The target was the large ribosomal RNA subunit accumulation protein YceD from Legionella spiritensis.

Target sequence: MLVRLRSAPLQTLQHIELELTERIPSYIDSPVNVQCDYRIEQRDDYYLMSLAVSGHLTVVCQRCLHSFPYHYSNHTDIAICASEEKAEKLMTDYDCIVAPNYTISLQDLIADELYLYTPENHPEKDTCDPGTTAYIRIDNAI

Starting nanobody, numbered sequentially rather than by an antibody scheme: QVQLVETGGGLVQPGGSLRLSCTASGFTFSNYQMTWYRQAPGKQRELVAVISSSGSSTNYTDSVRGRFTISRDNTKNMVYLQMNSLKPEDTAVYYCNVRRSSSWGQGTQVTVSS

Predicted complex (target, then binder):
């Protein structure tokens, strides 16, 4: 879904449900269904998007190769700028996206989040198969 | 899973130099801004430097501007911090991070002392 920031509703919470099939991490079962809540604020020469994404994922643990359910939930603030020069000034405060036409893809943003915030292993090492856990620990022996 | 491994810290005299390295894995490295942070004992973690996903833009906190240089190699999934003209107040544990993540590595200790 494309969001055209210059014509988008401002300072109002928007809700959308998305199904993602592209750019999904290989350790997450596809398709991925998420709920996305976003709000757009206009600043003098950039937009600020507040993005909250949630969903129930099935993750294949890369340590033991068994699947586990994961409740994904994340919130980010993203600055959308028309130029690299503006992004350079904002990048100490925000994650910045340069979009000269102020058009962004929600699917692309959420696919990126899945790489950043979804574990590829059971969050606690103790929840894997004990045999697999012992195998992994061989490399960390002191 | 995002993994971040910092190396290159050590003991150095004031005015000296160190080069920190960060190996990043578990995400599509070339898509994201990368950041160096530092934390001195008893203080909050503070931003030091940030680099755009392509490496074309950088920014620094005022206390290090002109002395530190952040860089990246997207073919090796690495981020670097060249630290020159080191001062005792630069003493801290240094961490790299991906800007949109709260995952942290172990950090690397930098100690500037005569």

All structures and binding outcomes described here are computational predictions, and none was measured experimentally.

## Candidate 1

I51Q/R100A reduced predicted binding relative to the starting nanobody, the initial parent. It replaced a hydrophobic CDR2 side chain with an amide and removed a positive charge from CDR3. Neither sequence could be placed reliably on the target, so no particular contact could account for the loss.

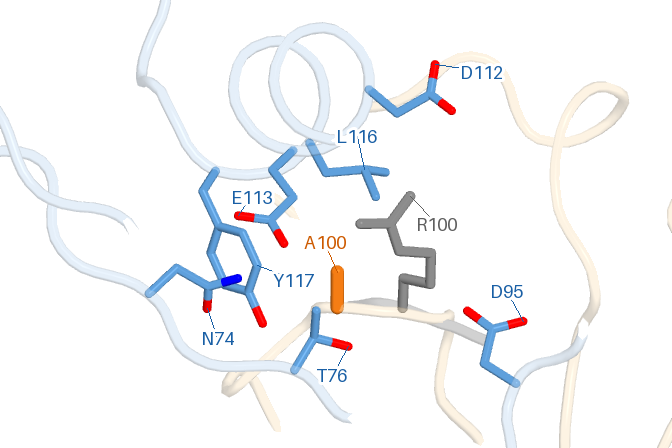
R100A is shown with target residues including Asp95, Leu116 and Tyr117, with the old side chain in gray, the new one in orange and the target's residues in blue. Each close-up shows one of several predicted models, with close polar atoms joined by dashes; only those that persist from model to model count as bonds in the text.

## Candidate 2

Q33D/T58K was predicted to bind more weakly than the parent. It introduced an acid into CDR1 and a base into CDR2, but the binding orientation remained uncertain and neither charge could be assigned a partner.

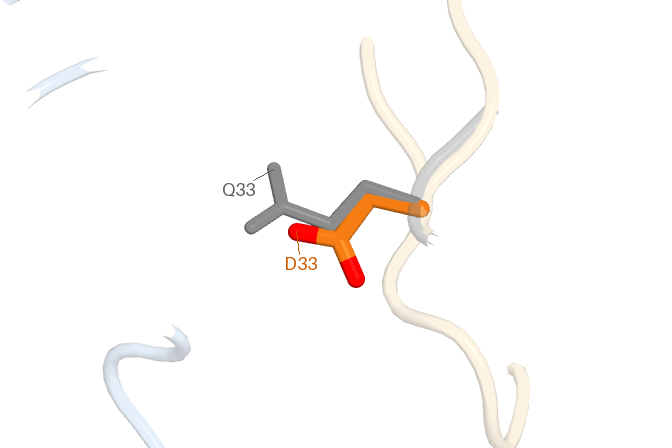
Q33D is shown with the old binder laid onto the new pose and no target residue close enough to be drawn.

## Candidate 3

The combination N31Y/V98A/R99Y was predicted to be deleterious. Tyrosines in CDR1 and CDR3 offered more aromatic surface, while Ala98 shortened a side chain at the base of CDR3. No well-defined complex emerged to explain the result.

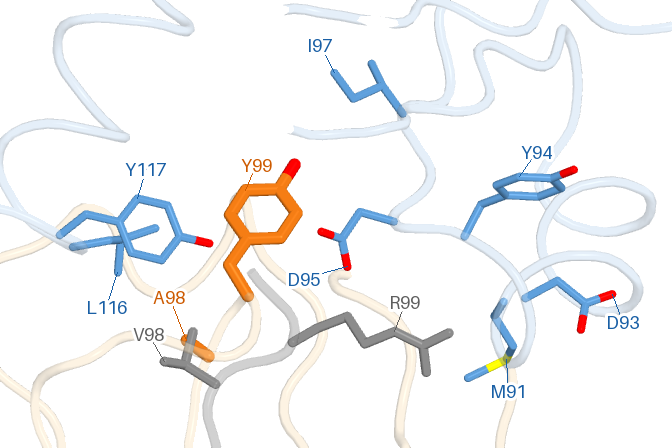
R99Y and V98A are shown with target residues including Met91, Tyr94 and Asp95.

## Candidate 4

S57A/T58F/R100F was predicted to weaken binding. Two hydroxyl groups in CDR2 and a charge in CDR3 gave way to nonpolar side chains, yet the added hydrophobicity did not settle the nanobody on any site.

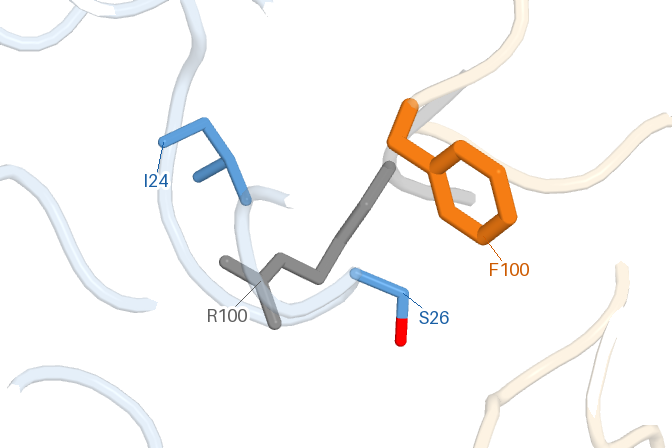
R100F is shown with target Ile24 and Ser26, with the old binder laid onto the new pose.

## Candidate 5

With N31D/Q33L/R99M, predicted binding was reduced. The substitutions made the binder more negative and put aliphatic side chains into CDR1 and CDR3. Its placement was again too uncertain for a structural interpretation.

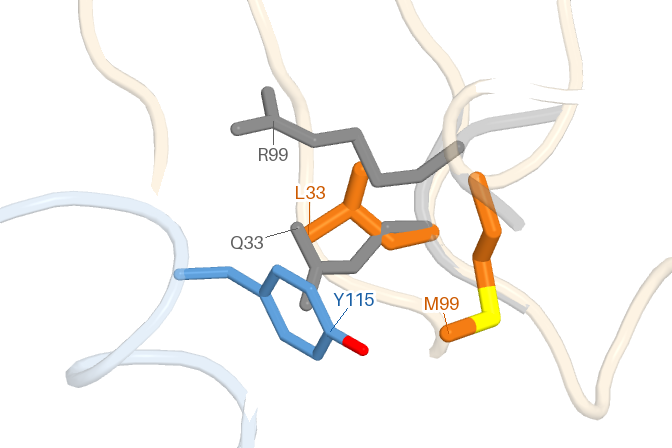
R99M and Q33L are shown with target Tyr115, with the old binder laid onto the new pose.

## Candidate 6

I51Y/T58F/N59I, confined to CDR2, was predicted to bind more weakly. The loop became bulkier and more aromatic without acquiring a dependable position against the target.

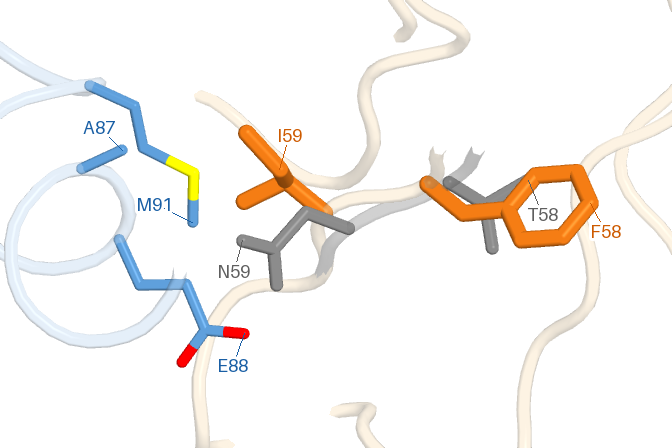
N59I and T58F are shown with target Ala87, Glu88 and Met91, with the old binder laid onto the new pose.

## Candidate 7

R99G/R100Y was predicted to be deleterious. It removed both CDR3 arginines, leaving a flexible glycine beside an aromatic ring. Losing positive charge may have been unfavorable against this acidic target, although no trustworthy model of the complex supported that inference.

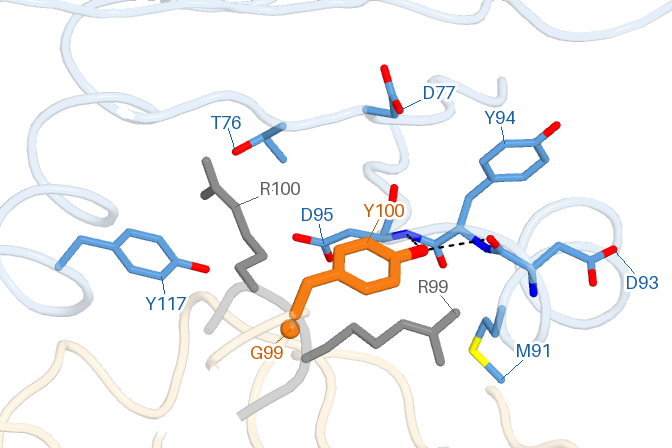
R100Y and R99G are shown with target residues including Asp93, Tyr94, Asp95 and Tyr117.

## Candidate 8

Predicted binding was reduced by F27L/T28R/S52P, which removed a ring and added a charge in CDR1 while constraining the CDR2 backbone. The interface remained unresolved. The starting sequence was still the parent, with no substitution carried forward.

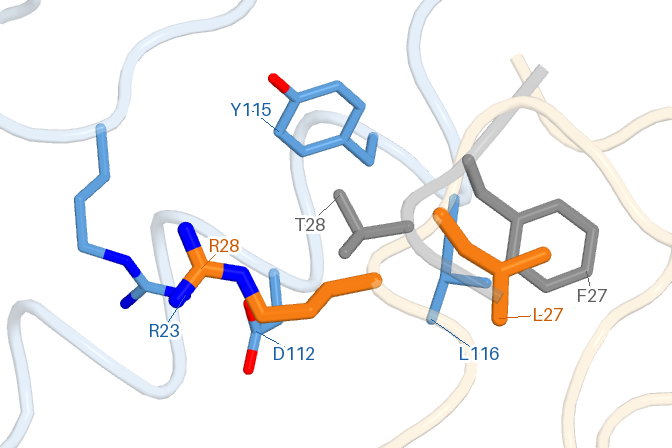
F27L and T28R are shown with target Arg23, Asp112, Tyr115 and Leu116.

## Candidate 9

Y32F/T58V was predicted to strengthen binding greatly and became the parent. Where the starting sequence had no settled orientation, this candidate formed a defined interface. Phe32 in CDR1 packed against Asp112 and Leu116 in a target helix, whereas Val58 in CDR2 only grazed target Glu88 and Met91.

Each substitution removed a hydroxyl group with little change in shape. The closer packing at position 32 suggested that it mattered more, perhaps because phenylalanine could lie against Leu116 without burying a polar group, but the pair alone could not establish this.

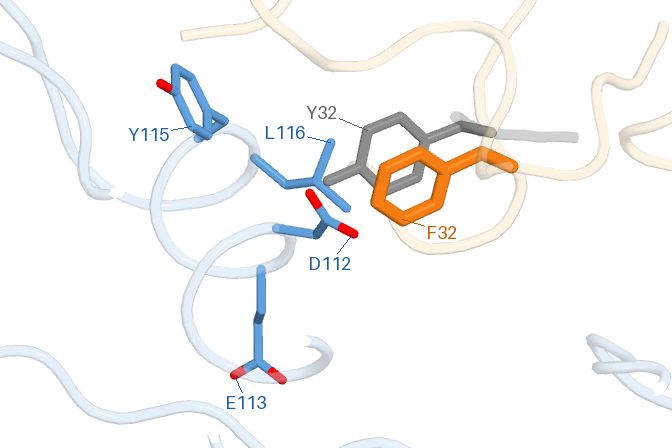
Y32F is shown with target Asp112, Glu113, Tyr115 and Leu116.

## Candidate 10

F32Y/R99Q was predicted to bind far more weakly than the new parent, and the defined interface disappeared. In the parent, Phe32 had packed on target Asp112 and Leu116. Arg99 in CDR3 had hydrogen-bonded to the target backbone at Met91, Thr92 and Tyr94, and packed against Tyr94 and Asp95. The restored hydroxyl and the shorter, neutral glutamine were both plausible causes, and their effects could not be separated.

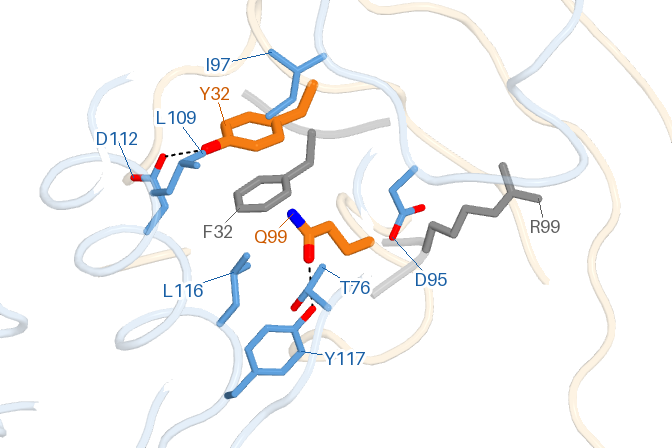
R99Q and F32Y are shown with target residues including Asp95, Asp112 and Leu116.

## Candidate 11

Q33D/R99E was predicted to be strongly deleterious, and the binder could no longer be positioned reliably. The parent's Gln33 had packed against target Met91, Asp95 and Cys96 and hydrogen-bonded to the Cys96 backbone. Both new carboxylates would have lain near Asp95, making repulsion a likely contributor. Glutamate also could not donate hydrogen bonds to backbone carbonyls as Arg99 could.

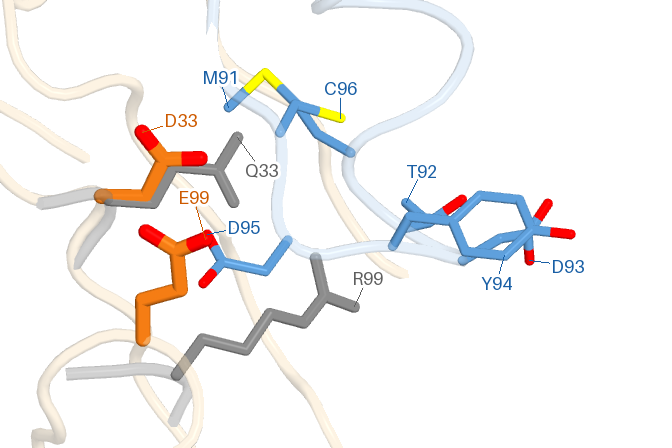
R99E and Q33D are shown with target Met91 through Cys96, with the variant laid onto the parent's pose.

## Candidate 12

V58T/R99K/S102D left predicted binding essentially unchanged, and the parent was retained. Thr58 brushed target Glu88 and Met91 just as valine had, which supported Phe32 as the main source of the earlier gain. Lys99 still packed on target Asp95 but lacked arginine's backbone hydrogen bonds and its contact with Tyr94. In CDR3, Asp102 lost the marginal contact that serine had made with target Tyr117, while the binder's Val50 gained packing on target Thr92.

A long, positive side chain at position 99 therefore seemed more important than arginine's exact hydrogen bonds, although compensation among the changes remained possible.

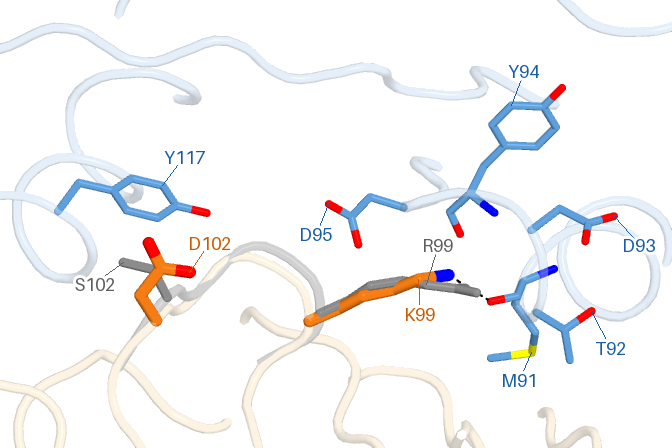
R99K and S102D are shown with target residues including Tyr94, Asp95 and Tyr117.

## Candidate 13

Q33I/R99P sharply reduced predicted binding and left no dependable binding mode. Isoleucine could not reproduce the side-chain hydrogen bonding of Gln33, and proline offered neither the reach nor the charge of Arg99 toward the target loop containing Tyr94 and Asp95. Proline might also have distorted CDR3.

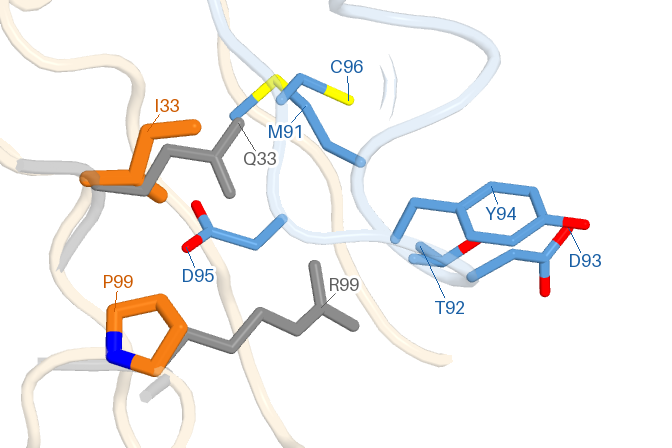
R99P and Q33I are shown with target Met91 through Cys96, with the variant laid onto the parent's pose.

## Candidate 14

Q33W/V58N/S102F was predicted to weaken binding. Trp33 still packed on target Met91 and Cys96 but lost glutamine's contact with Asp95 and its hydrogen bond to the Cys96 backbone. Elsewhere, the backbone of Asn58 hydrogen-bonded to target Glu88, Phe102 packed on target Tyr117, and Arg99 gained a salt bridge with Asp95.

These contacts did not readily explain the decline. The bulky indole may have fitted poorly, but it was not tested alone.

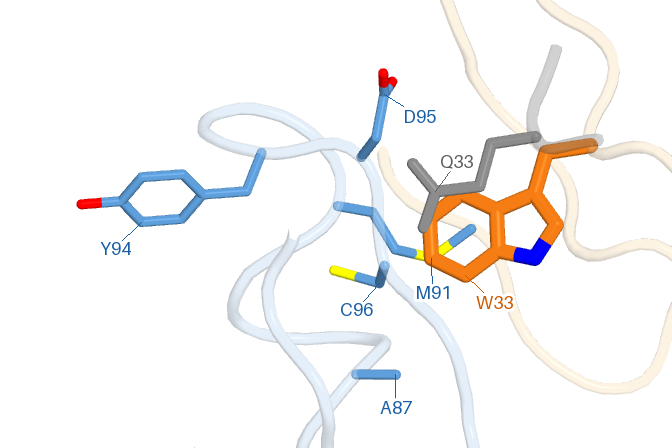
Q33W is shown with target residues including Met91, Asp95 and Cys96.

## Candidate 15

N31H/F32M/V50L improved predicted binding and was carried forward. In CDR1, His31 kept the hydrogen bond that asparagine had made with target Asp112 and added packing against it. Met32 occupied the same Asp112 and Leu116 surface as phenylalanine, indicating that an aromatic ring was not required. Leu50 in CDR2 packed on target Met91, as valine had, and Thr28 gained a hydrogen bond to target Arg23.

The gain came despite the loss of hydrogen bonds from Gln33 and Asn59 to the target backbone at Cys96 and Glu88, respectively, and of packing between the binder's Leu47 and target Thr92. A closer CDR1 fit may have outweighed these losses, but no single substitution could be credited.

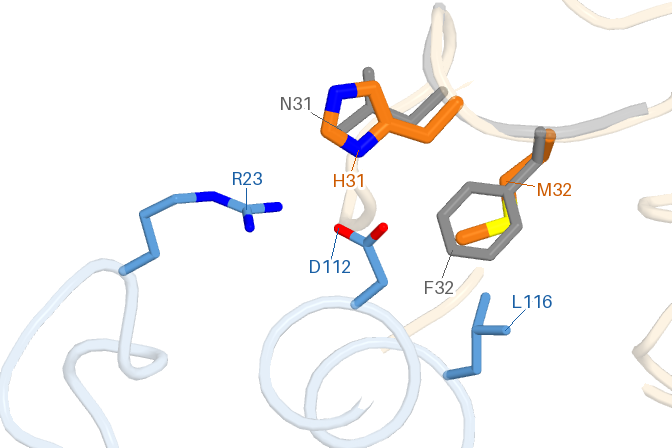
F32M and N31H are shown with target Arg23, Asp112 and Leu116.

## Final design and target preferences

Candidate 15 was the best design overall. It differed from the starting nanobody by N31H/Y32M/V50L/T58V, was predicted to bind far more tightly, and had a confidently modelled interface.

Final sequence: QVQLVETGGGLVQPGGSLRLSCTASGFTFSHMQMTWYRQAPGKQRELVALISSSGSSVNYTDSVRGRFTISRDNTKNMVYLQMNSLKPEDTAVYYCNVRRSSSWGQGTQVTVSS

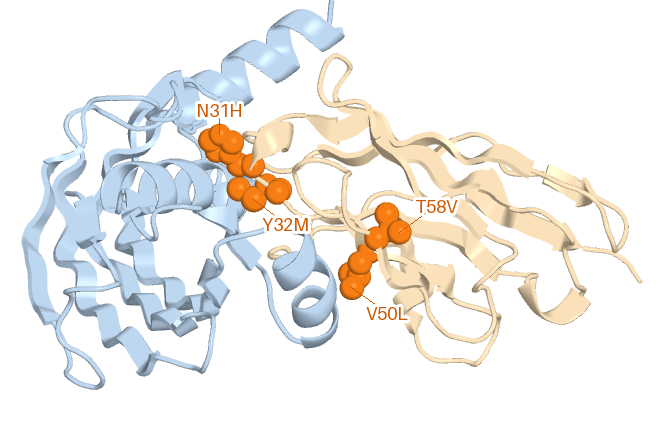
The final complex is shown with the target in pale blue, the binder in pale orange and the side chains that differ from the start as orange spheres.

The predictions favored nonpolar cover for target Leu116, supplied by the binder's Val2, Phe27 and Met32. Position 32 accepted methionine or phenylalanine, whereas no tyrosine-bearing variant formed a defined complex. Nearby, target Asp112 was served by hydrogen-bonding side chains at binder positions 28 and 31, and the backbone of the binder's Gln1 bonded to target Tyr27, Tyr115 and Glu120.

Around target Asp95, the models favored long, positive side chains. Arg99 reached the backbone of Met91 and Tyr94, with lysine an apparently tolerated alternative, while Arg100 formed a salt bridge with Asp95 and packed on Leu116. In CDR2, Leu50 and Asn59 packed against target Met91, and the small, polar Ser54, Ser56 and Ser57 hydrogen-bonded to target Glu84. Position 58 was peripheral and accepted valine or threonine.

The predictions argued against acidic residues facing Asp95, neutral replacements for the CDR3 arginines, and added bulk at position 33, although each was tested only alongside other substitutions. Overall, they favored hydrophobic side chains against Leu116 and Met91, hydrogen-bond donors at Asp112 and Glu84, and positive charge directed toward Asp95.